# Side-chain swaps in a nanobody designed against a mussel lectin

The target was the nattectin-like galactose-specific lectin of Mytilus trossulus.

Target sequence: MLKIQSDSLACPNGWLKNENKCYFYSDELKPWTDAKISCEADEGMLVEVDSKCENDFIKMSASMPRYWLGGTDQQKEGVWIWSHSQNVITFSDWAKRQPDNYKGREHCLELWNNNGLYWNDCPCHELRRFVCEKDLLN

Starting nanobody, numbered sequentially rather than by an antibody scheme: QVQLVESGGGLVQAGGSLRLSCAASGSTSSIDPTGWYRQAPGKERELVAAITSDGSLIYYADSVKGRFTISRDNAKNTVYLQMNSLKPEDTAVYYCAATDLALGVRYWGQGTQVTVSS

The predicted pose of the binder on its target:
């Protein structure tokens, strides 16, 4: 397949297109690790957010209060990475005073609509809906 | 399919108010959420406010909290943005957007200009 060029390329049914990526919002609730595995089973990943524009797109599509994103600091406390790319997170949208790592138990990234849709650190075993992404041509 | 039509834009002096409307028509039963973006010349489009179909979840950008109010009238399939205490920095084209997650589609309106003069 040649390079992605146009609006003629489509995402799978039920996935939203934004630029050169496809996004899926789950109806299922899963722990963070199971959510990651579920996205990988669809040849994608838990969403990795690298710009304000992408963040706004993700927020606008969120119909429920909480969604897992692909960020974690499980490998090294206080060092937040995107779990698929293994890149350190540089763009962020943390709520005020977050991440606070309350009691050293909050190591997974969620989008949370409590006082606005912001990023929050959350215990990875909590059950949340989740957002997957994948490349339009992959 | 769904069409979104914005109205209510215009020229207003700083400190004034405008009310934007976004009327949805067509196959609107699975639209959720609906909201407003804005784009000023030379700037990236930014999300301003959004509301779920049952009104249970509402989002505002920090720059507009306390000044703008999003609301909906489901009988009219219309979402409103009440913009109070307007500032020159609010000058932009305002776009309505709506998401149908089941179909995997994002719909956009054509935009309405808001100009706030000092």
């Amino acid at each position: 397949m040649l390079k992605i060029q146009s609006d003629s390329l489509a995402c799978p049914n039920g996935w939203l297109k934004n630029e050169n990526k496809c996004y899926f919002y789950s109806d299922e609730l899963k722990p963070w690790t199971d959510a990651k595995i579920s996205c990988e089973a669809d040849e994608g990943m838990l969403v990795e957010v690298d710009s304000k524009c992408e963040n706004d797109f993700i927020k606008m599509s969120a119909s429920m209060p909480r969604y897992w994103l692909g960020g974690t600091d499980q490998q090294k406390e206080g060092v937040w990475i995107w779990s698929h790319s293994q890149n350190v997170i540089t763009f962020s949208d943390w709520a005020k005073r977050q991440p606070d790592n309350y009691k050293g138990r909050e190591h997974c990234l969620e989008l949370w609509n409590n006082n606005g849709l912001y990023w929050n650190d959350c215990p990875c075993h909590e059950l949340r809906r989740f957002v997957c992404e994948k490349d339009l041509l992959n | 399919q769904v069409q979104l039509v914005e109205s209510g834009g215009g020229l207003v002096q700083a400190g004034g108010s405008l009310r934007l409307s976004c009327a949805a028509s067509g196959s609107t039963s699975s639209i959720d959420p609906t909201g407003w973006y804005r784009q000023a010349p030379g700037k990236e489009r930014e999300l301003v406010a959004a509301i779920t179909s049952d009104g249970s979840l509402i989002y505002y950008a920090d720059s507009v909290k306390g000044r703008f109010t999003i609301s909906r009238d489901n009988a009219k399939n219309t979402v409103y943005l009440q913009m109070n205490s307007l500032k020159p920095e609010d000058t932009a084209v305002y776009y309505c957007a709506a998401t149908d997650l089941a179909l995997g589609v994002r719909y956009w309106g054509q935009g309405t200009q808001v100009t706030v003069s000092s």

All structures and binding outcomes here were predicted, and none was checked by experiment.

Round 1. The L57→Y/I58→N/T99→L variant had far lower predicted affinity than the starting design, which remained the template. Binder L57 in CDR2 had rested on target loop residues M64 and P65, I58 had grazed target N113, and T99 in CDR3 had lain against target L16 and S61. The variant could not be placed reliably, so the loss could not be traced to any one swap.

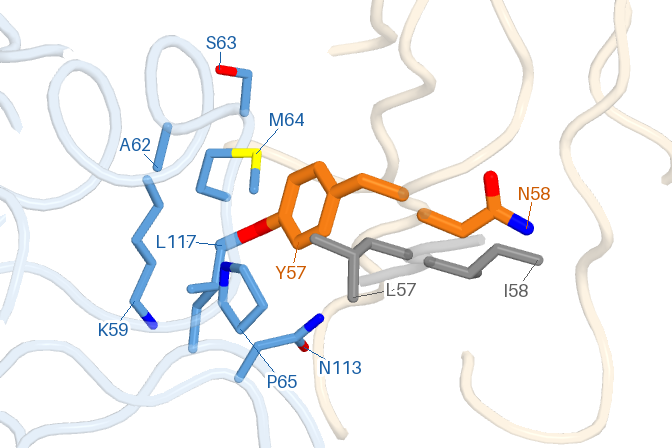
L57→Y/I58→N near target M64, P65 and N113, with old side chains in gray, new ones in orange and target residues in blue. Here and below, any dashes link polar atoms that lie close in one sampled model; the discussion ignores those that don't recur across predictions.

Round 2. The S30→N swap was computed to be about equivalent to the template and was not kept. Neither serine nor asparagine at this CDR1 position made lasting contact with the target, which probably explains the indifference.

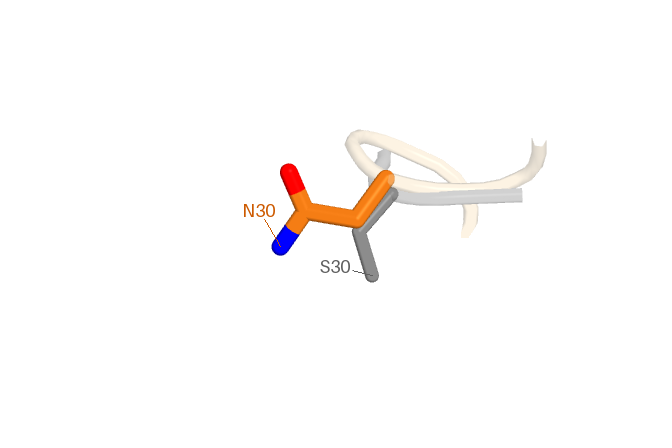
S30→N, with no target residue near enough to be drawn.

Round 3. With D32→N, predicted binding appeared enhanced, and the variant became the template. This CDR1 residue only brushed target S63 before and after, but elsewhere binder T99 gained a hydrogen bond to the backbone of target M60. Removing a negative charge at the rim may have let the loops settle more favorably, although the local contacts did not explain the gain.

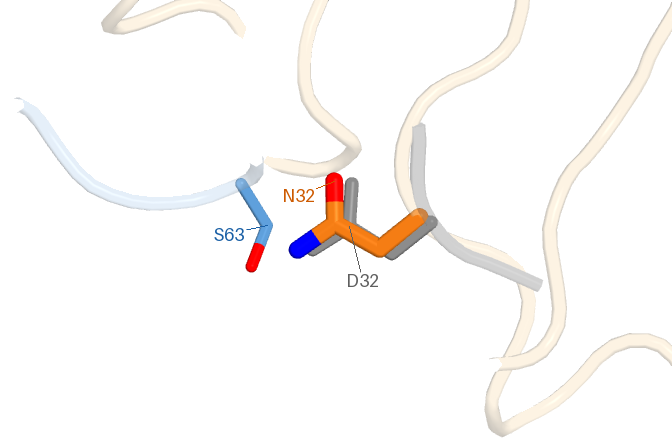
D32→N beside target S63.

Round 4. The L57→Q/R106→L variant was predicted to bind far less tightly than the template. Binder L57 had contacted target M64, P65 and N113. Binder R106 in CDR3 had lain along F57 and M60 of the target helix, with hydrogen bonds to the F57 backbone and to target S61. Leucine cannot make those bonds and glutamine is more polar than leucine, but no dependable pose emerged to show which change mattered.

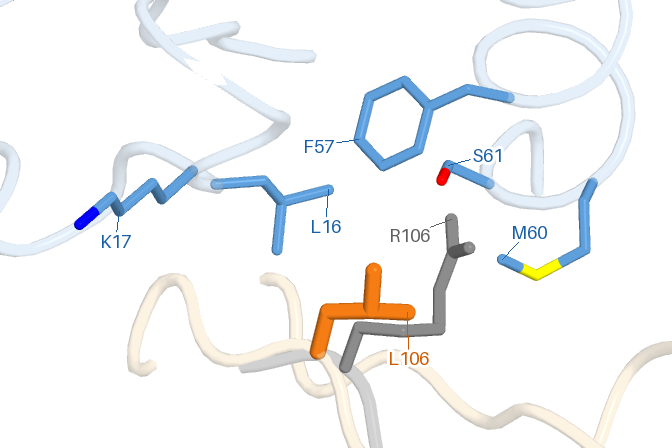
R106→L near target L16, F57, M60 and S61.

Round 5. After Y59→E/A97→I, modelled binding moved sharply downward. The ring of binder Y59 in CDR2 had covered target K59, G116 and L117, while A97 in CDR3 had scarcely reached target M60. The variant had no credible placement. A charge beside target L117 or extra bulk at the base of CDR3 could each have been responsible.

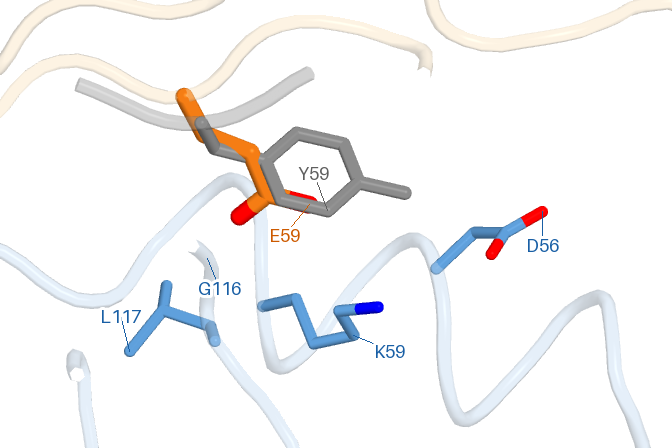
Y59→E near target D56, K59, G116 and L117.

Round 6. The predicted effect of Y59→F/V105→S was to leave binding about as it was, and the template was unchanged. Binder F59 still met target K59 and G116 but no longer L117, and binder residue 105 in CDR3 stayed at the fringe of target L16. Neither the tyrosine hydroxyl nor the valine seemed essential.

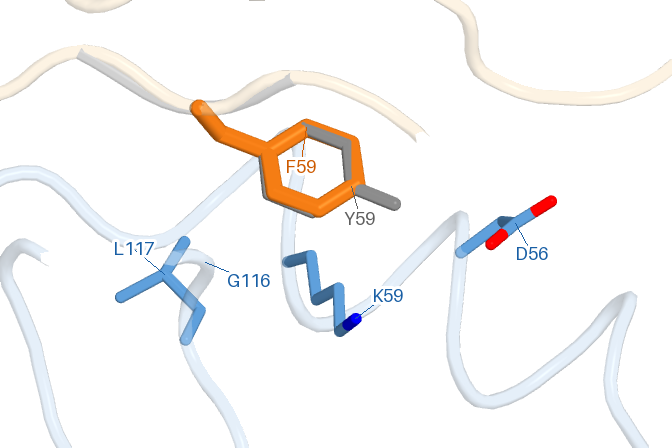
Y59→F near target D56, K59, G116 and L117.

Round 7. For L57→M/G104→S, predicted affinity was far lower than the template's. The nanobody adopted a different pose, in which its residue 57 left target M64, P65 and N113 for E28 and L29. Binder G104 in CDR3 had skimmed target G14, W15 and L16, whereas S104 formed a hydrogen bond to target R66. These new contacts evidently did not make up for the original arrangement.

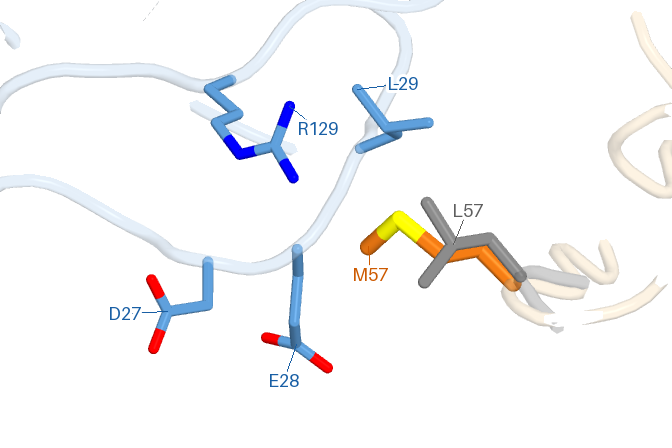
L57→M near target E28 and L29, with the old binder laid onto the new pose.

Round 8. The T34→V/A98→P/G104→S combination was computed to be far worse than the template and gave no trustworthy pose. Binder T34 in CDR1 and A98 in CDR3 had only marginal contact with target M60, as did G104 with target residues 14 to 16. With so little direct contact at stake, loop shape was a plausible cause, since both adding proline and removing glycine restrict the backbone.

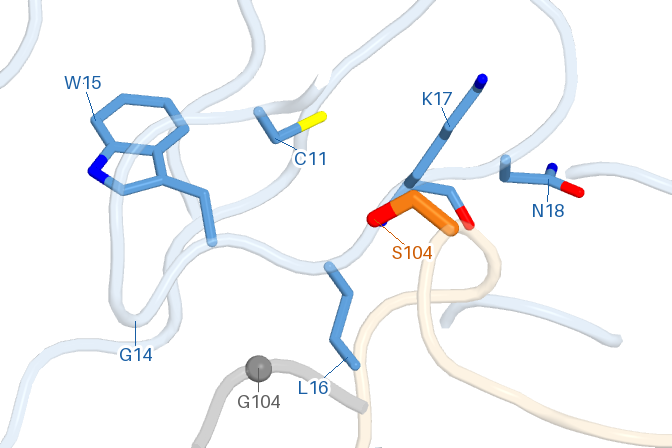
G104→S near target G14, W15 and L16, with the variant laid onto the earlier design's pose.

Round 9. In the presence of P33→K/T99→I, predicted binding appeared enhanced, and both swaps entered the template. Binder P33 in CDR1 had sat against target M60 and S61, whereas K33 formed hydrogen bonds to the backbone of target K59 and A62. Lysine suits the end of a helix, where backbone carbonyls are exposed. Binder I99 gave up threonine's bond to the target M60 backbone but contacted target L16 and M60 as well as S61. Meanwhile binder R106 lost its hold on target M60 and S61 and bonded to target N18. Neither swap could be credited alone.

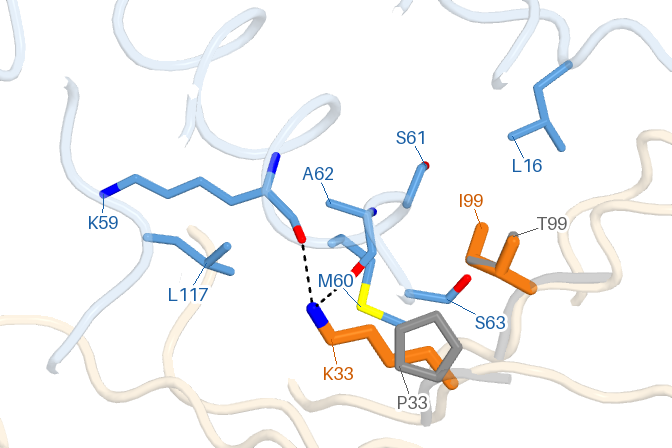
P33→K/T99→I near target L16, K59, M60, S61 and A62.

Round 10. Taken alone, L101→Y was expected to make the nanobody bind far less tightly than the template. Binder L101 in CDR3 had nestled against target strand residues L16 and Y25. The variant shifted to another pose, where Y101 had no stable partner. The larger, hydroxyl-bearing ring probably did not fit the space that leucine had filled.

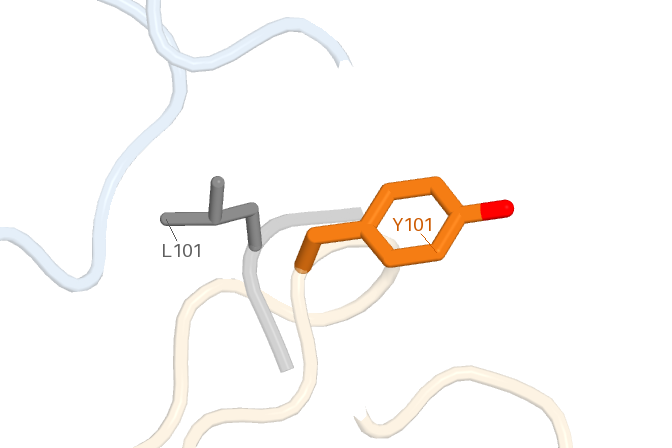
L101→Y, with the old binder laid onto the new pose and no target residue near enough to be drawn.

Round 11. After L57→S/V105→P, modelled binding fell steeply relative to the template, and no reliable complex was found. Serine removed most of the binder side chain that had met target M64, P65 and N113. Binder V105 had hardly touched target L16, but proline there may have distorted CDR3.

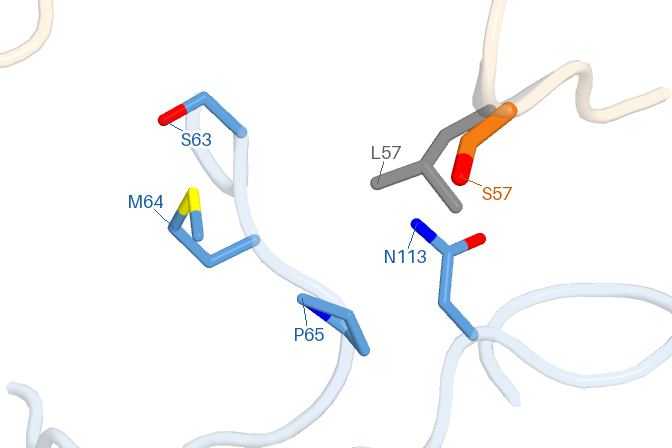
L57→S near target M64, P65 and N113, with the variant laid onto the earlier design's pose.

Round 12. What N32→S/Y59→V/R106→I did to predicted binding was strengthen it, and all three swaps were carried forward. Binder I106 lost arginine's hydrogen bond to target N18 but kept target F57 and added L16, a sensible match for that nonpolar surface. The smaller V59 retained only target L117, and S32 remained on the edge of target S63. Binder L57 also exchanged target P65 and N113 for L117. Better hydrophobic packing may underlie the gain, but the swaps were not separated.

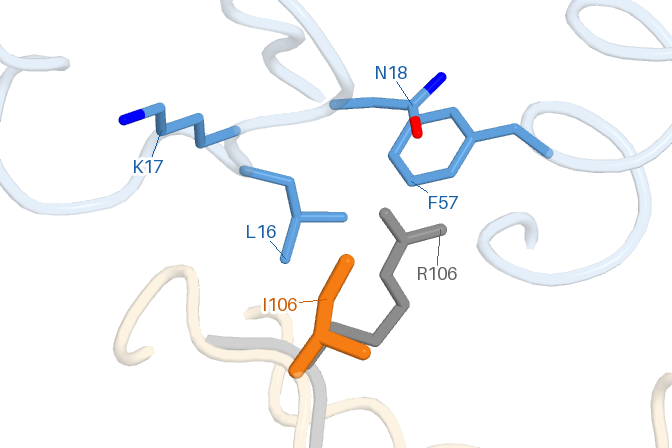
R106→I near target L16, N18 and F57.

Round 13. The S32→L/G104→D variant had far lower predicted affinity than the new template and no convincing pose. Binder S32 had lightly touched target S63, and G104 had passed close to target G14, W15 and L16. Aspartate may have brought bulk and charge where there was little room, although the leucine could also have contributed.

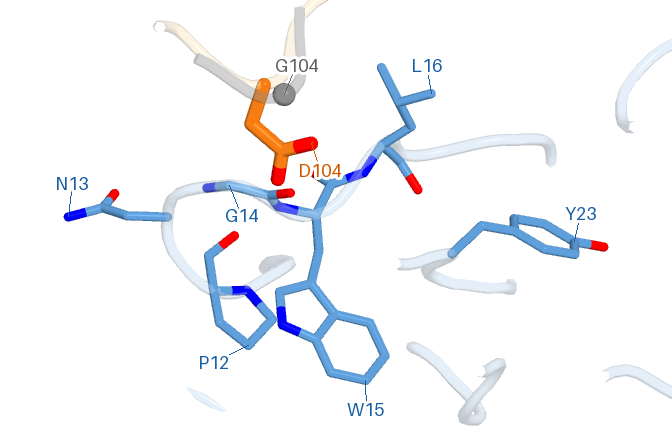
G104→D near target G14, W15 and L16, with the variant laid onto the earlier design's pose.

Round 14. The single swap L57→T was computed to be worse than the template. Binder L57 had pressed against target M64 and L117, whereas threonine only grazed target N113 and L117. The shorter, more polar side chain apparently could not bridge the two hydrophobic residues.

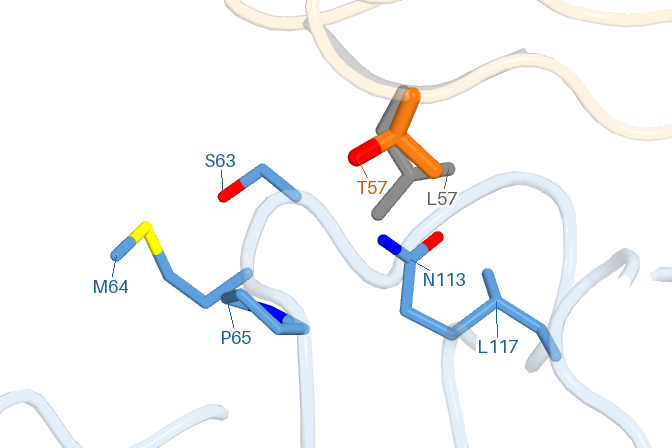
L57→T near target M64, N113 and L117.

Round 15. With L57→S, predicted binding appeared diminished. Binder S57 formed a hydrogen bond to target N113 but lost the packing against target M64 and L117. Together with the previous round, this suggested that nonpolar coverage was worth more here than an added polar bond.

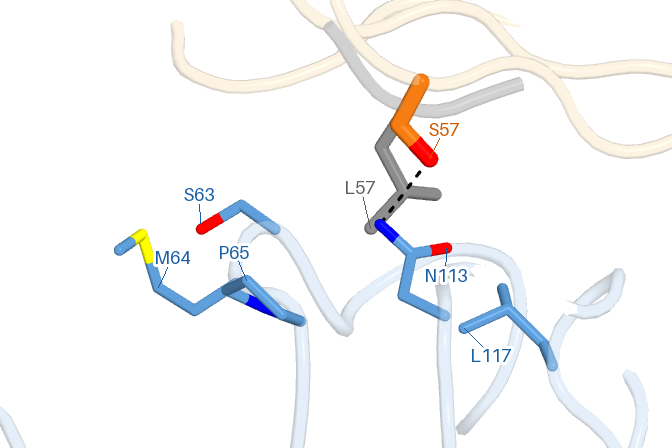
L57→S near target M64, N113 and L117.

Round 16. The I99→L/A102→L variant was predicted to bind less tightly than the template. Binder residue 99 kept target L16 but traded M60 for S61, and residue 102 in CDR3 lost its faint contact with target G14. Binder T52, L101 and I106 also lost packing against target S63, Y25 and L16, respectively, while binder D62 gained some against target Y118. The scattered losses suggested a slightly poorer fit across the interface, which either swap might have caused.

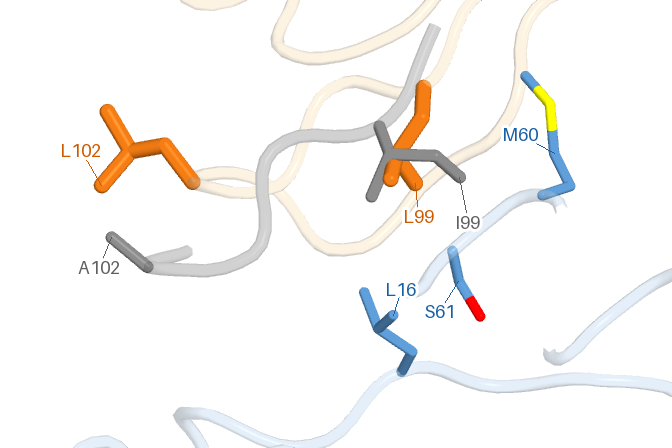
I99→L/A102→L near target L16, M60 and S61.

Round 17. After V105→Y/I106→K, modelled binding dropped far below that of the template. Binder I106 had rested on target L16 and F57, with V105 just reaching L16. In the variant's altered pose, both new residues merely brushed target S63. Charge alone was an unlikely explanation, since earlier templates had arginine at position 106; the loss of isoleucine's packing or the bulk of tyrosine may have mattered.

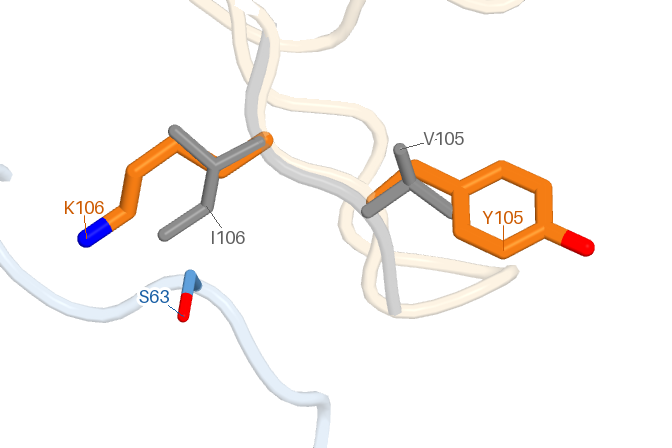
V105→Y/I106→K near target S63, with the old binder laid onto the new pose.

The best design was the template from round 12, which was predicted to bind far better than the starting nanobody and had a confidently modelled interface. It carried D32→S/P33→K/Y59→V/T99→I/R106→I, with position 32 having passed through asparagine.

Final sequence: QVQLVESGGGLVQAGGSLRLSCAASGSTSSISKTGWYRQAPGKERELVAAITSDGSLIVYADSVKGRFTISRDNAKNTVYLQMNSLKPEDTAVYYCAAIDLALGVIYWGQGTQVTVSS

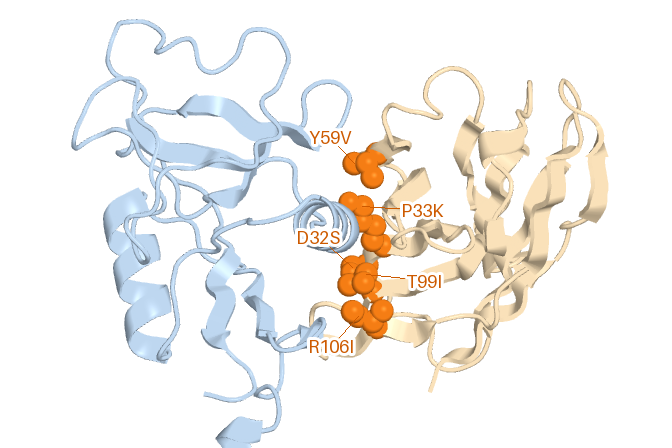
The final complex, with the target in pale blue, the binder in pale orange and side chains that differ from the start as orange spheres.

The predictions favored aliphatic side chains on two nonpolar areas of the target. In CDR3, binder I99, L101 and I106 surrounded target L16 and reached target M60, Y25 and F57, respectively. In CDR2, binder L57 spanned target M64 and L117, with V59 also on L117 and T52 on target S63. Single swaps supported the leucines at 57 and 101 most directly, while position 59 accommodated tyrosine, phenylalanine or valine.

The favored polar features were a lysine at binder position 33, bonding to the backbone at the end of the target helix, and a small, neutral residue at 32. The unedited framework also contributed. Binder Y37 and L47 lay on target M60, the L47 backbone bonded to target D56, and E46 formed a salt bridge with target K52. Binder D62 and K65 bonded to target Y118, with K65 also reaching the backbone of target N115.

The predictions disfavored short polar residues at binder position 57 and tyrosine at 101. On weaker evidence, because the swaps came in combinations, they also argued against replacing G104, putting proline at 98 or 105, or using glutamate at 59, leucine at 99, or leucine or lysine at 106.